Target: phosphopantetheine-binding protein from an unclassified Streptomyces (the sequence may be one domain of it): MEADWPEEFETLVRGYLPRLRDEDRLHPDSDLINLGLDSLNAVGLLLDLEGAFDVMVPADGLNIRTVQSPSSLWSTIDELRKA

Starting nanobody, with both chains numbered sequentially as shown: EVQLVESGGGLVQPGGSLRLSCAASDYTFSRLNVGWYRQAPGKGREFVAAIATNNIPLYADSVKGRFTISRDNSKNTVYLQMNSLRAEDTAVYYCAAVYAGANSEPYWGQGTQVTVSS

Co-folded model of the target and the binder:
């Protein structure tokens, strides 16, 4: 099965999801908030991703919708690193 | 134990501006991710904005472009600049904080009332 994002991304995201069991698949449309990503901890996840992928989140910030699913979050990170 | 004190709430006309402050009592402020939530009467608490230790901001869709969150570590304070206020922004605004990387329950302030009315 082809991965939708790099392994490093998945490892970081899973660290913020206490309700996702190790055996559970992280789907592109998984609801990260429902899996335990608190809105305050979401900014911490963005900080970790910024460092891991050497990207810069825009100074005017992101919308919370960006961190609601793995696909929206990865898509944003991927766009930032290609810019 | 982190203690958070909100201030700056008040009555303002539609289209007006307010600046909320959230002062932390603790020298560990630089390690906190801090955010604002709000609760209107009879409704659930809703996320407004958060700011990471490195100043990365995150906004609810309903406020992005109108509200700006910022932090000043030298004053142990987070600010929420609220512009273009609308009646639906009326709520008690709560400051909340978590230690970065802790993935724990937030510390909460007592709240400050914002009322947008003619």
């Amino acid at each position: 099965m082809e991965a939708d994002w790099p392994e490093e991304f998945e490892t970081l995201v899973r660290g913020y999801l206490p309700r996702l069991r190790d055996e559970d698949r992280l789907h592109p449309d998984s609801d990260l908030i429902n899996l335990g990503l608190d809105s305050l901890n979401a900014v911490g996840l963005l900080l970790d991703l910024e460092g891991a992928f050497d990207v810069m989140v825009p100074a005017d910030g992101l919308n919370i919708r960006t961190v609601q699913s793995p696909s929206s979050l990865w898509s944003t990170i991927d766009e930032l690193r290609k810019a | 134990e982190v203690q958070l004190v909100e201030s700056g709430g008040g009555l303002v006309q539609p289209g007006g501006s307010l600046r909320l402050s959230c002062a932390a009592s603790d020298y560990t402020f630089s390690r906190l991710n801090v955010g604002w939530y709000r609760q209107a009467p009879g409704k659930g608490r809703e996320f407004v904005a958060a700011i990471a230790t490195n100043n990365i901001p995150l906004y609810a869709d309903s406020v992005k472009g109108r509200f700006t969150i910022s932090r000043d570590n030298s004053k142990n304070t987070v600010y929420l600049q609220m512009n273009s206020l609308r009646a639906e922004d009326t709520a008690v605004y709560y400051c909340a904080a978590v230690y970065a990387g802790a993935n724990s329950e937030p510390y909460w302030g007592q709240g400050t009332q914002v009322t947008v009315s003619s």

Every structure, ranking and binding effect described here is computed; none has been measured.

## p.Asn54Asp

Asn54 sits in CDR2 of the starting nanobody, which is the first current lead. What does p.Asn54Asp do to it?

The mutation is predicted to be tolerated: the mutant ranks about level, and the current lead stays as it is. Asn54 packs against the target's Leu47 and hydrogen-bonds to its Glu50. Asp54 keeps the Leu47 contact but places a negative charge near the negative Glu50. That swap looks unfavorable, so the retained packing may be what offsets it.

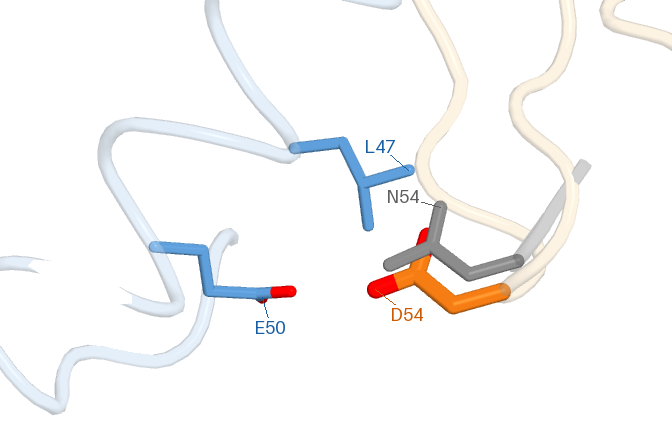
Close-up of p.Asn54Asp, with the old side chain gray, the new one orange, and the target's Leu47 and Glu50 blue. Only one of the repeated predictions is pictured each time, with dashes for its possible hydrogen bonds; the text follows the consensus of the predictions, so the two can differ.

## p.Leu58Ile

Leucine and isoleucine are both greasy and equal in size. Does it matter which one sits at position 58, in CDR2?

It does: the mutant ranks worse, and the current lead is kept. Leu58 packs on the target's Ala42, Leu62 and Ile64. Ile58 keeps Ile64 but trades the other two for Val43, Asn63 and Val67, while the binder's Ile56 loses its contact with Leu46. Since hydrophobicity barely changes, the likely issue is shape, with the differently branched side chain fitting this patch less well.

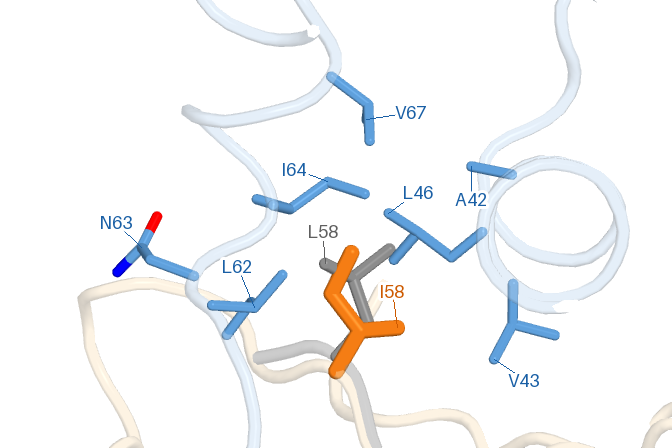
Close-up of p.Leu58Ile with the target's Ala42, Val43, Leu46, Leu62, Asn63, Ile64 and Val67.

## p.Ala50Tyr

Ala50, also in CDR2, is one of the smallest residues available. What follows from p.Ala50Tyr?

The mutation is predicted to be severely damaging; the mutant ranks far worse and is not carried forward. Ala50 rests on the target's Val43. With Tyr50, the model no longer settles on a reliable placement, so no new contacts can be read. The probable reason is bulk: a large aromatic ring has to fit where a single methyl group sat.

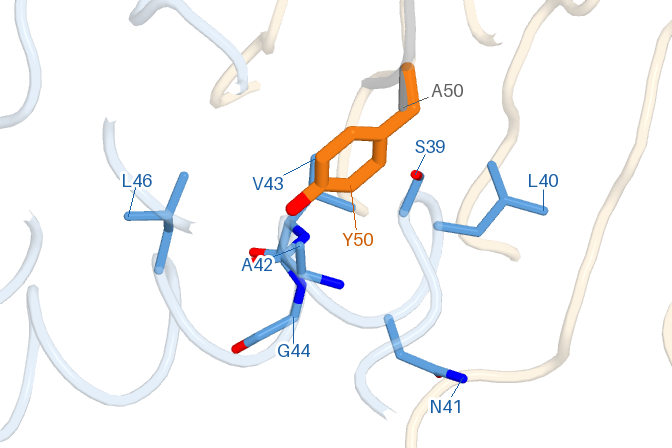
Close-up of p.Ala50Tyr, the mutant laid onto the earlier design's pose, with the target's Ser39, Leu40, Asn41, Ala42, Val43, Gly44 and Leu46.

## Four mutations across CDR2 and CDR3

Three mutations fall in CDR2, p.Thr53Ile, p.Asn55Gly and p.Ile56Leu, and one in CDR3, p.Val98Pro. How does the combined mutant fare?

It is predicted to weaken binding, and the current lead stands. Ile53 gains firm packing on the target's Leu47, which Thr53 only grazes. Leu56, however, gives up the Leu47 contact that Ile56 makes, keeping Leu46, Glu50 and Val57. Pro98 nearly loses Val98's packing on Leu40, and the binder's Asn103 drops its hydrogen bond to the target's Asn41. Position 55 has no steady contact either way. The losses may outweigh the gain, but the four mutations cannot be judged separately.

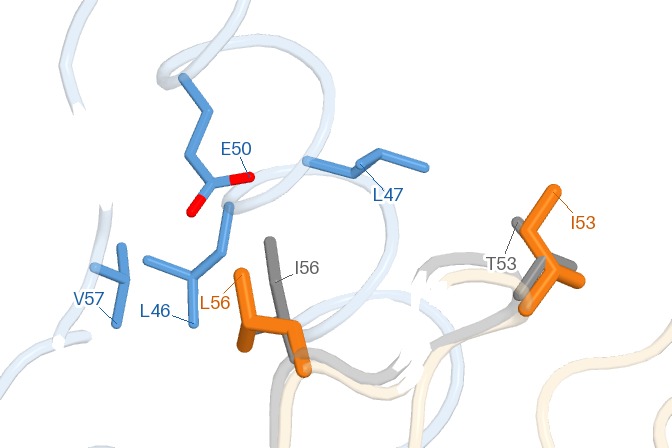
Close-up of p.Ile56Leu and p.Thr53Ile with the target's Leu46, Leu47, Glu50 and Val57.

## p.Leu58Gln

Position 58 again: what if its side chain becomes polar, through p.Leu58Gln?

The modelled interaction gets much weaker, and the current lead does not change. Leu58 packs among the target's Ala42, Leu62 and Ile64, whereas the glutamine mutant has no dependable modelled placement. A plausible reason is that a polar amide is poorly matched to these hydrophobic neighbors.

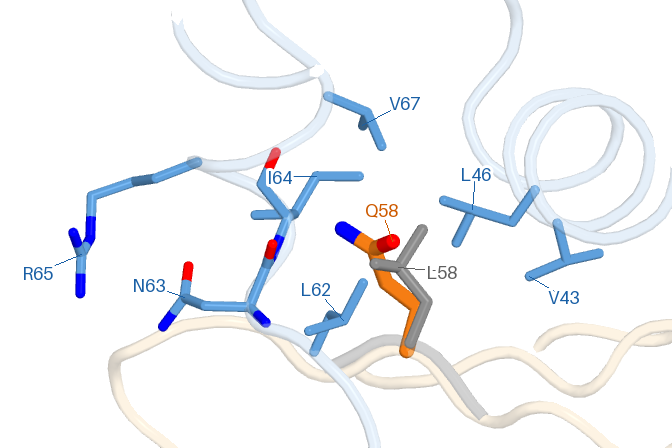
Close-up of p.Leu58Gln, the mutant laid onto the earlier design's pose, with the target's Val43, Leu46, Leu62, Asn63, Ile64, Arg65 and Val67.

## p.Tyr99Phe

In CDR3, p.Tyr99Phe removes a single hydroxyl group. Is it missed?

Apparently not. The mutant ranks about the same, and the current lead remains in place. Neither Tyr99 nor Phe99 holds a steady contact with the target, which probably explains why the change matters so little.

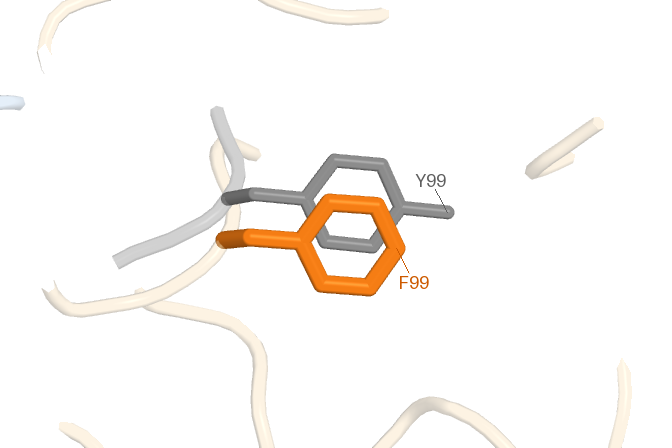
Close-up of p.Tyr99Phe, with no target residue close enough to be drawn.

## p.Asn33His

In CDR1, p.Asn33His replaces a small amide with a larger aromatic ring. What is the effect?

The mutation is predicted to be advantageous, and the mutant becomes the current lead. Asn33 packs on the target's Val43; His33 keeps that contact and adds Gly44. The larger ring plausibly covers more of the target's surface here.

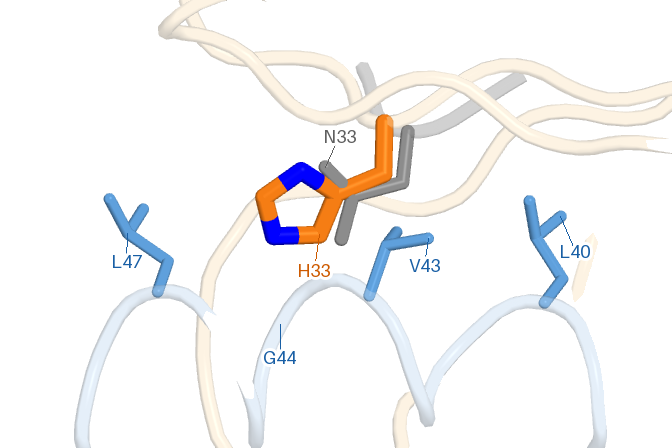
Close-up of p.Asn33His with the target's Leu40, Val43, Gly44 and Leu47.

## p.Gly101Ser

With His33 now in the current lead, p.Gly101Ser adds a small polar side chain in CDR3. Does the ranking move?

Hardly at all: the mutation is predicted to be tolerated, and the lead is unchanged. Glycine and serine alike make no steady contact with the target at position 101, so there is little at the interface for the mutation to alter.

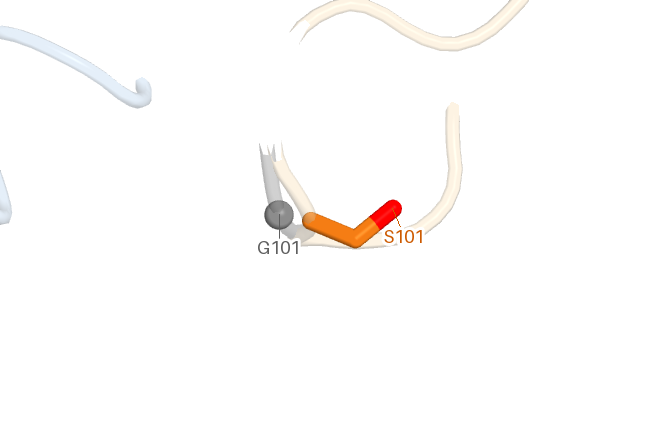
Close-up of p.Gly101Ser, with no target residue close enough to be drawn.

## Four mutations across CDR1 and CDR2

This mutant combines p.Gly35Leu in CDR1 with p.Ala52Leu, p.Asn54Ser and p.Leu58Gln in CDR2. Where does it rank?

Far worse than the current lead, which is retained. Before the change, Gly35 merely grazes the target's Leu40, Ala52 packs on Val43, Asn54 packs on Leu47 and bonds to Glu50, and Leu58 packs on Val43, Leu62 and Ile64. Afterward, no trustworthy placement remains. p.Leu58Gln is already severely damaging alone in the starting design, so it may well contribute here, but the other three are not cleared.

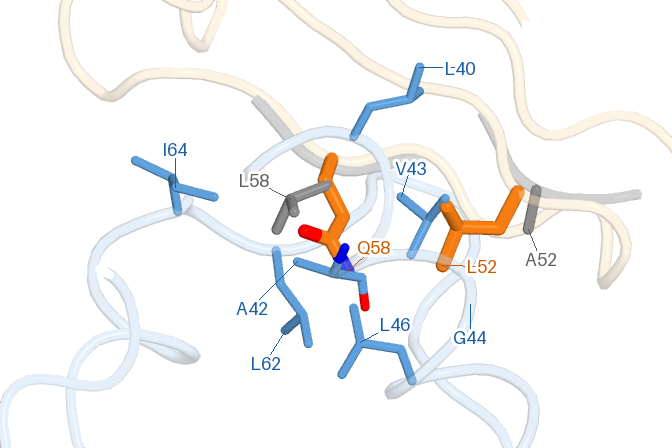
Close-up of p.Leu58Gln and p.Ala52Leu, the mutant laid onto the earlier design's pose, with the target's Leu40, Ala42, Val43, Gly44, Leu46, Leu62 and Ile64.

## p.Pro57Leu

Pro57 lies in CDR2, beside the sensitive position 58. What does p.Pro57Leu do?

It is predicted to improve binding, and the mutant takes over as the current lead. Pro57 packs on the target's Gly61, and its backbone hydrogen-bonds with the backbone of Leu62. Leu57 loses the packing and keeps the backbone bond. The contacts therefore don't explain the gain; they suggest only that the Gly61 packing is dispensable.

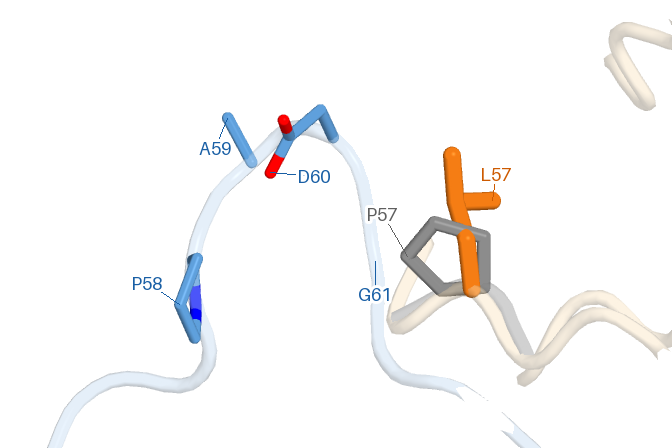
Close-up of p.Pro57Leu with the target's Pro58, Ala59, Asp60 and Gly61.

## p.Leu58Thr

Threonine is smaller than leucine and carries a hydroxyl group. Can it serve at position 58 in the new lead?

The mutation is predicted to be severely damaging, so the current lead stays. Leu58 now packs on the target's Leu46, Leu62 and Ile64; with Thr58 the modelled placement becomes unreliable. The likely reason is that threonine offers less hydrophobic surface to a greasy patch.

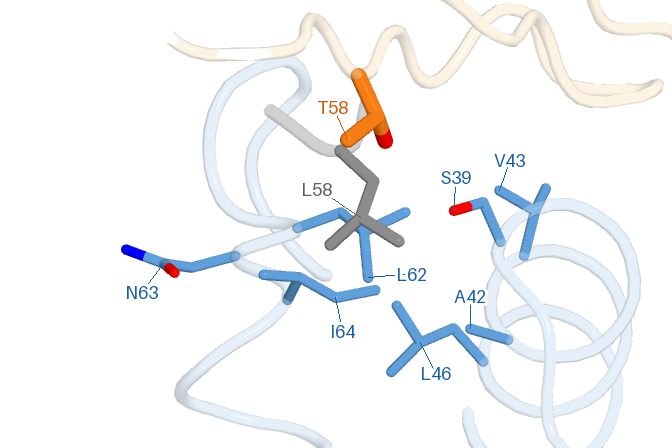
Close-up of p.Leu58Thr with the target's Ser39, Ala42, Val43, Leu46, Leu62, Asn63 and Ile64.

## Three mutations in CDR2 and one in CDR3

Now p.Ile51Lys, p.Ala52Trp and p.Leu57Met in CDR2 join p.Asn103His in CDR3. Does the mutant hold up?

No: it ranks far worse, and the current lead is kept. In that lead, Ile51 barely reaches the target's Val43, Ala52 packs on Val43, and Leu57 forms its backbone bond with Leu62. The Asn103 side chain hydrogen-bonds to the backbone of Gly15 and packs on Tyr16. None of this survives in a confident model. Tryptophan's bulk at position 52 is one possible cause, though nothing here isolates it.

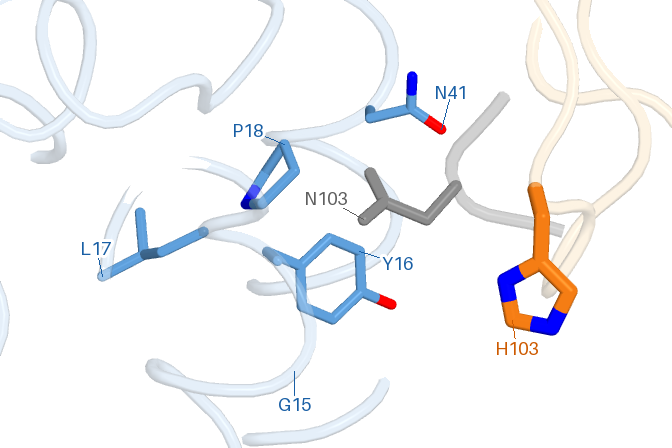
Close-up of p.Asn103His, the mutant laid onto the earlier design's pose, with the target's Gly15, Tyr16, Leu17, Pro18 and Asn41.

## Four hydrophobic replacements

Here every new side chain is hydrophobic: p.Ala52Phe, p.Ile56Leu and p.Leu57Ile in CDR2, and p.Asn103Leu in CDR3. Does the extra grease help?

The modelled interaction gets much weaker instead, and the lead does not move. Ala52 packs on the target's Val43; Ile56 reaches Val43, Leu46, Leu47, Glu50 and Val57; Leu57 bonds through its backbone to Leu62; Asn103 bonds to Gly15's backbone and touches Tyr16. The mutant has no confident placement to compare. Phe52 may be too bulky and Leu103 cannot make a side-chain hydrogen bond, but the blame cannot be divided.

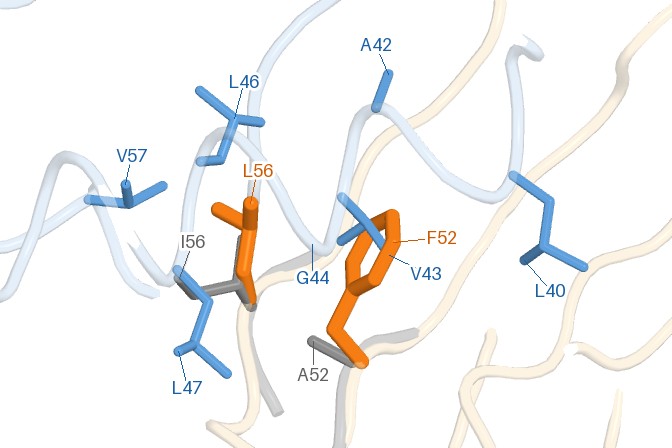
Close-up of p.Ile56Leu and p.Ala52Phe, the mutant laid onto the earlier design's pose, with the target's Leu40, Ala42, Val43, Gly44, Leu46, Leu47 and Val57.

## p.Leu32Tyr

In CDR1, next to His33, p.Leu32Tyr brings in an aromatic ring. Does it find a use?

None that shows: the mutant ranks about the same, leaving the current lead in place. Neither Leu32 nor Tyr32 has a steady contact with the target, so the side chain probably has little direct say in binding.

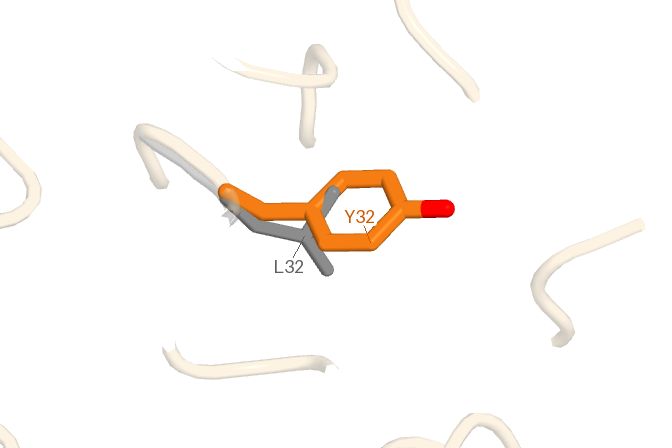
Close-up of p.Leu32Tyr, with no target residue close enough to be drawn.

## p.Ala102Pro

In CDR3, p.Ala102Pro introduces a more rigid residue. How does the mutant compare?

It is about equal to the current lead, which therefore stays. Ala102 has no steady contact, while Pro102 packs on the target's Tyr16. Meanwhile, the binder's Val98 loses its packing on Asn41. One contact gained against one lost may account for the flat result.

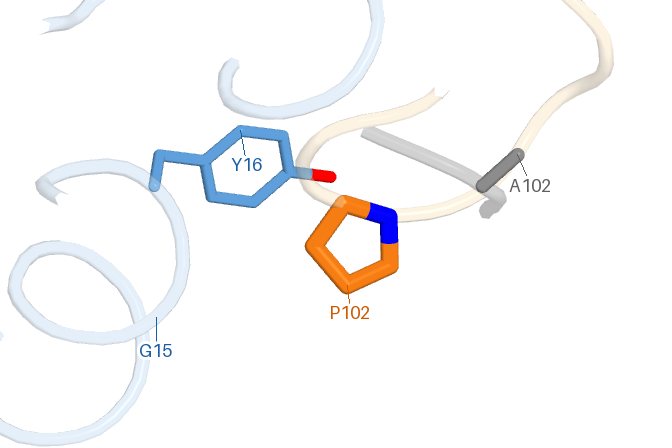
Close-up of p.Ala102Pro, the old binder laid onto the new pose, with the target's Gly15 and Tyr16.

## A charge in CDR2, with three companions

The mutations are p.Ile56Lys and p.Leu58Phe in CDR2, with p.Ala97Ile and p.Asn103Val in CDR3. Is a positive charge at position 56 welcome in this company?

The combination is predicted to impair binding severely, and the current lead survives. Lys56 gains a salt bridge with the target's Glu50 and a hydrogen bond to Val57's backbone, but loses Ile56's packing on Val43, Leu46 and Leu47. Phe58 loses Ile64, Val103 loses the bond to Gly15's backbone, and position 97 barely touches Leu40 throughout. Elsewhere, Asn54 loses its bond to Glu50. The new salt bridge evidently does not compensate, though no single mutation can be blamed.

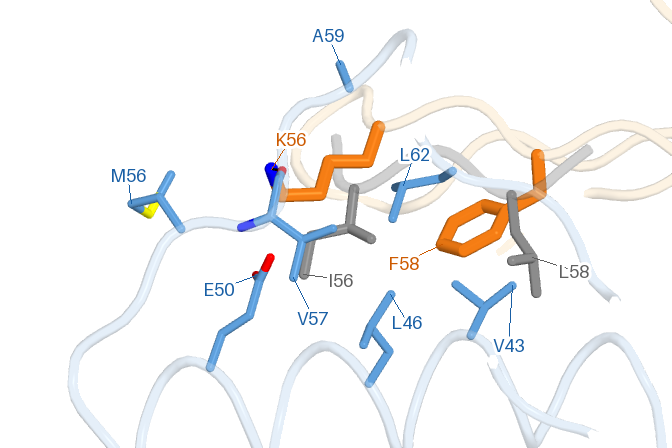
Close-up of p.Ile56Lys and p.Leu58Phe with the target's Val43, Leu46, Glu50, Met56, Val57, Ala59 and Leu62.

## Four mutations across all three CDRs

p.Val34Phe in CDR1, p.Asn55Gly and p.Leu57Lys in CDR2, and p.Ala102Pro in CDR3 come together. What is the result?

The mutant ranks better and becomes the current lead. Phe34 grazes the target's Leu40 just as Val34 does, position 55 stays without steady contact, and Lys57 keeps the backbone bond with Leu62. Pro102 packs on Tyr16, while Asn103 loses its packing there and Val98 loses Asn41. These contacts don't account for the gain. p.Ala102Pro makes little difference alone in the previous lead, but that does not reveal which partner, or which pairing, helps.

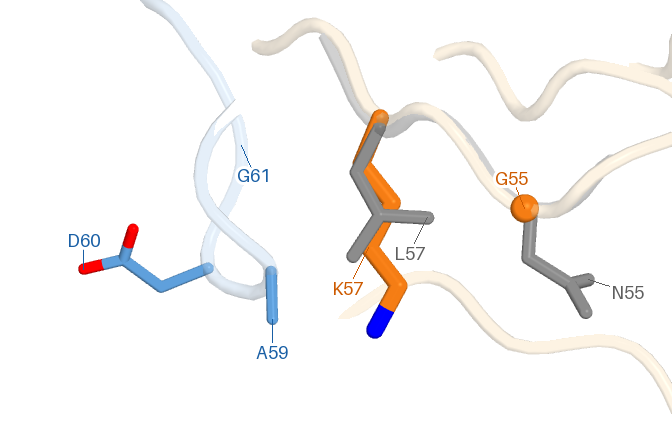
Close-up of p.Leu57Lys and p.Asn55Gly with the target's Ala59, Asp60 and Gly61.

## p.Ser104Gly

Ser104 is in CDR3. What happens when p.Ser104Gly strips away its side chain?

The ranking stays about the same, and the lead is not replaced. The backbone of residue 104 hydrogen-bonds to the target's Asn41 before and after, which may be why the side chain is expendable. Contacts with Val43 also shift, from the binder's Ile56 to its Leu58.

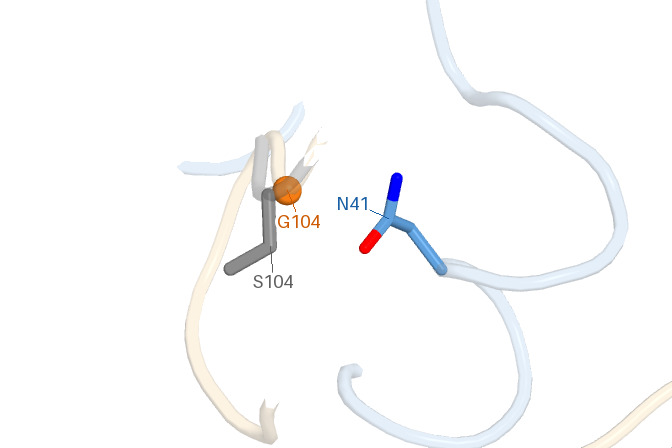
Close-up of p.Ser104Gly with the target's Asn41.

## The resulting design

The best design overall is the lead that enters the p.Ser104Gly comparison. It differs from the start by p.Asn33His, p.Val34Phe, p.Asn55Gly, p.Pro57Lys and p.Ala102Pro, and it ranks far better, with a confidently modelled interface.

Final nanobody: EVQLVESGGGLVQPGGSLRLSCAASDYTFSRLHFGWYRQAPGKGREFVAAIATNGIKLYADSVKGRFTISRDNSKNTVYLQMNSLRAEDTAVYYCAAVYAGPNSEPYWGQGTQVTVSS

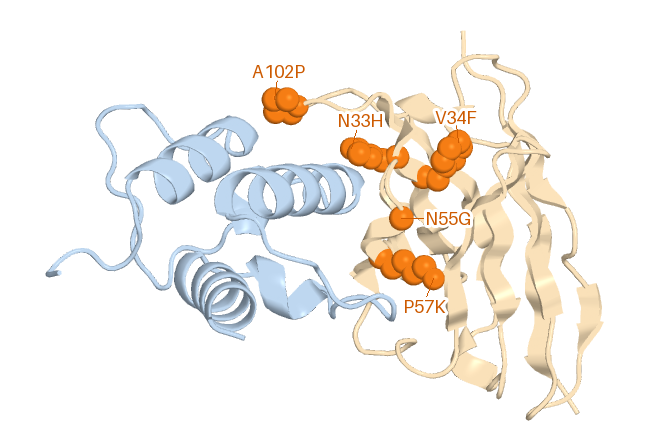
The whole final complex, with the target pale blue, the binder pale orange, and the side chains that differ from the start shown as orange spheres.

## What this target wants from a binder

The predictions favor a snug hydrophobic center in CDR2, edged by polar contacts. Position 58 is the clearest case: leucine suits the patch around the target's Leu62 and Ile64, isoleucine is worse, and glutamine and threonine are far worse. Phenylalanine appears only in a failing combination. Position 50 favors small alanine over tyrosine. Position 52 probably wants to stay small too, though its leucine, tryptophan and phenylalanine versions were all tried in company.

Isoleucine at 56 spans several hydrophobic target residues and looks worth keeping, again with doubt, because its replacements never came alone. At position 54, asparagine and aspartate rank alike. Position 33 favors histidine over asparagine, against Val43 and Gly44.

Position 57 contributes mainly through its backbone bond to Leu62. Leucine there is predicted to beat proline, and lysine is compatible with a further gain. In CDR3, asparagine at 103 is a sensible default: every combination replacing it ranks far worse, yet none isolates it. Positions 32, 99, 101 and 104 accept the single changes tried, so they offer room for adjustment.

Some contacts were never tested by mutation, including the salt bridge from the binder's Asp61 to the target's Arg65 and the packing of Tyr37 and Phe47. Keeping them is prudent, not proven. Above all, the predictions advise against bulk at position 50, polar side chains at position 58, and assuming that a new salt bridge will repay lost hydrophobic packing.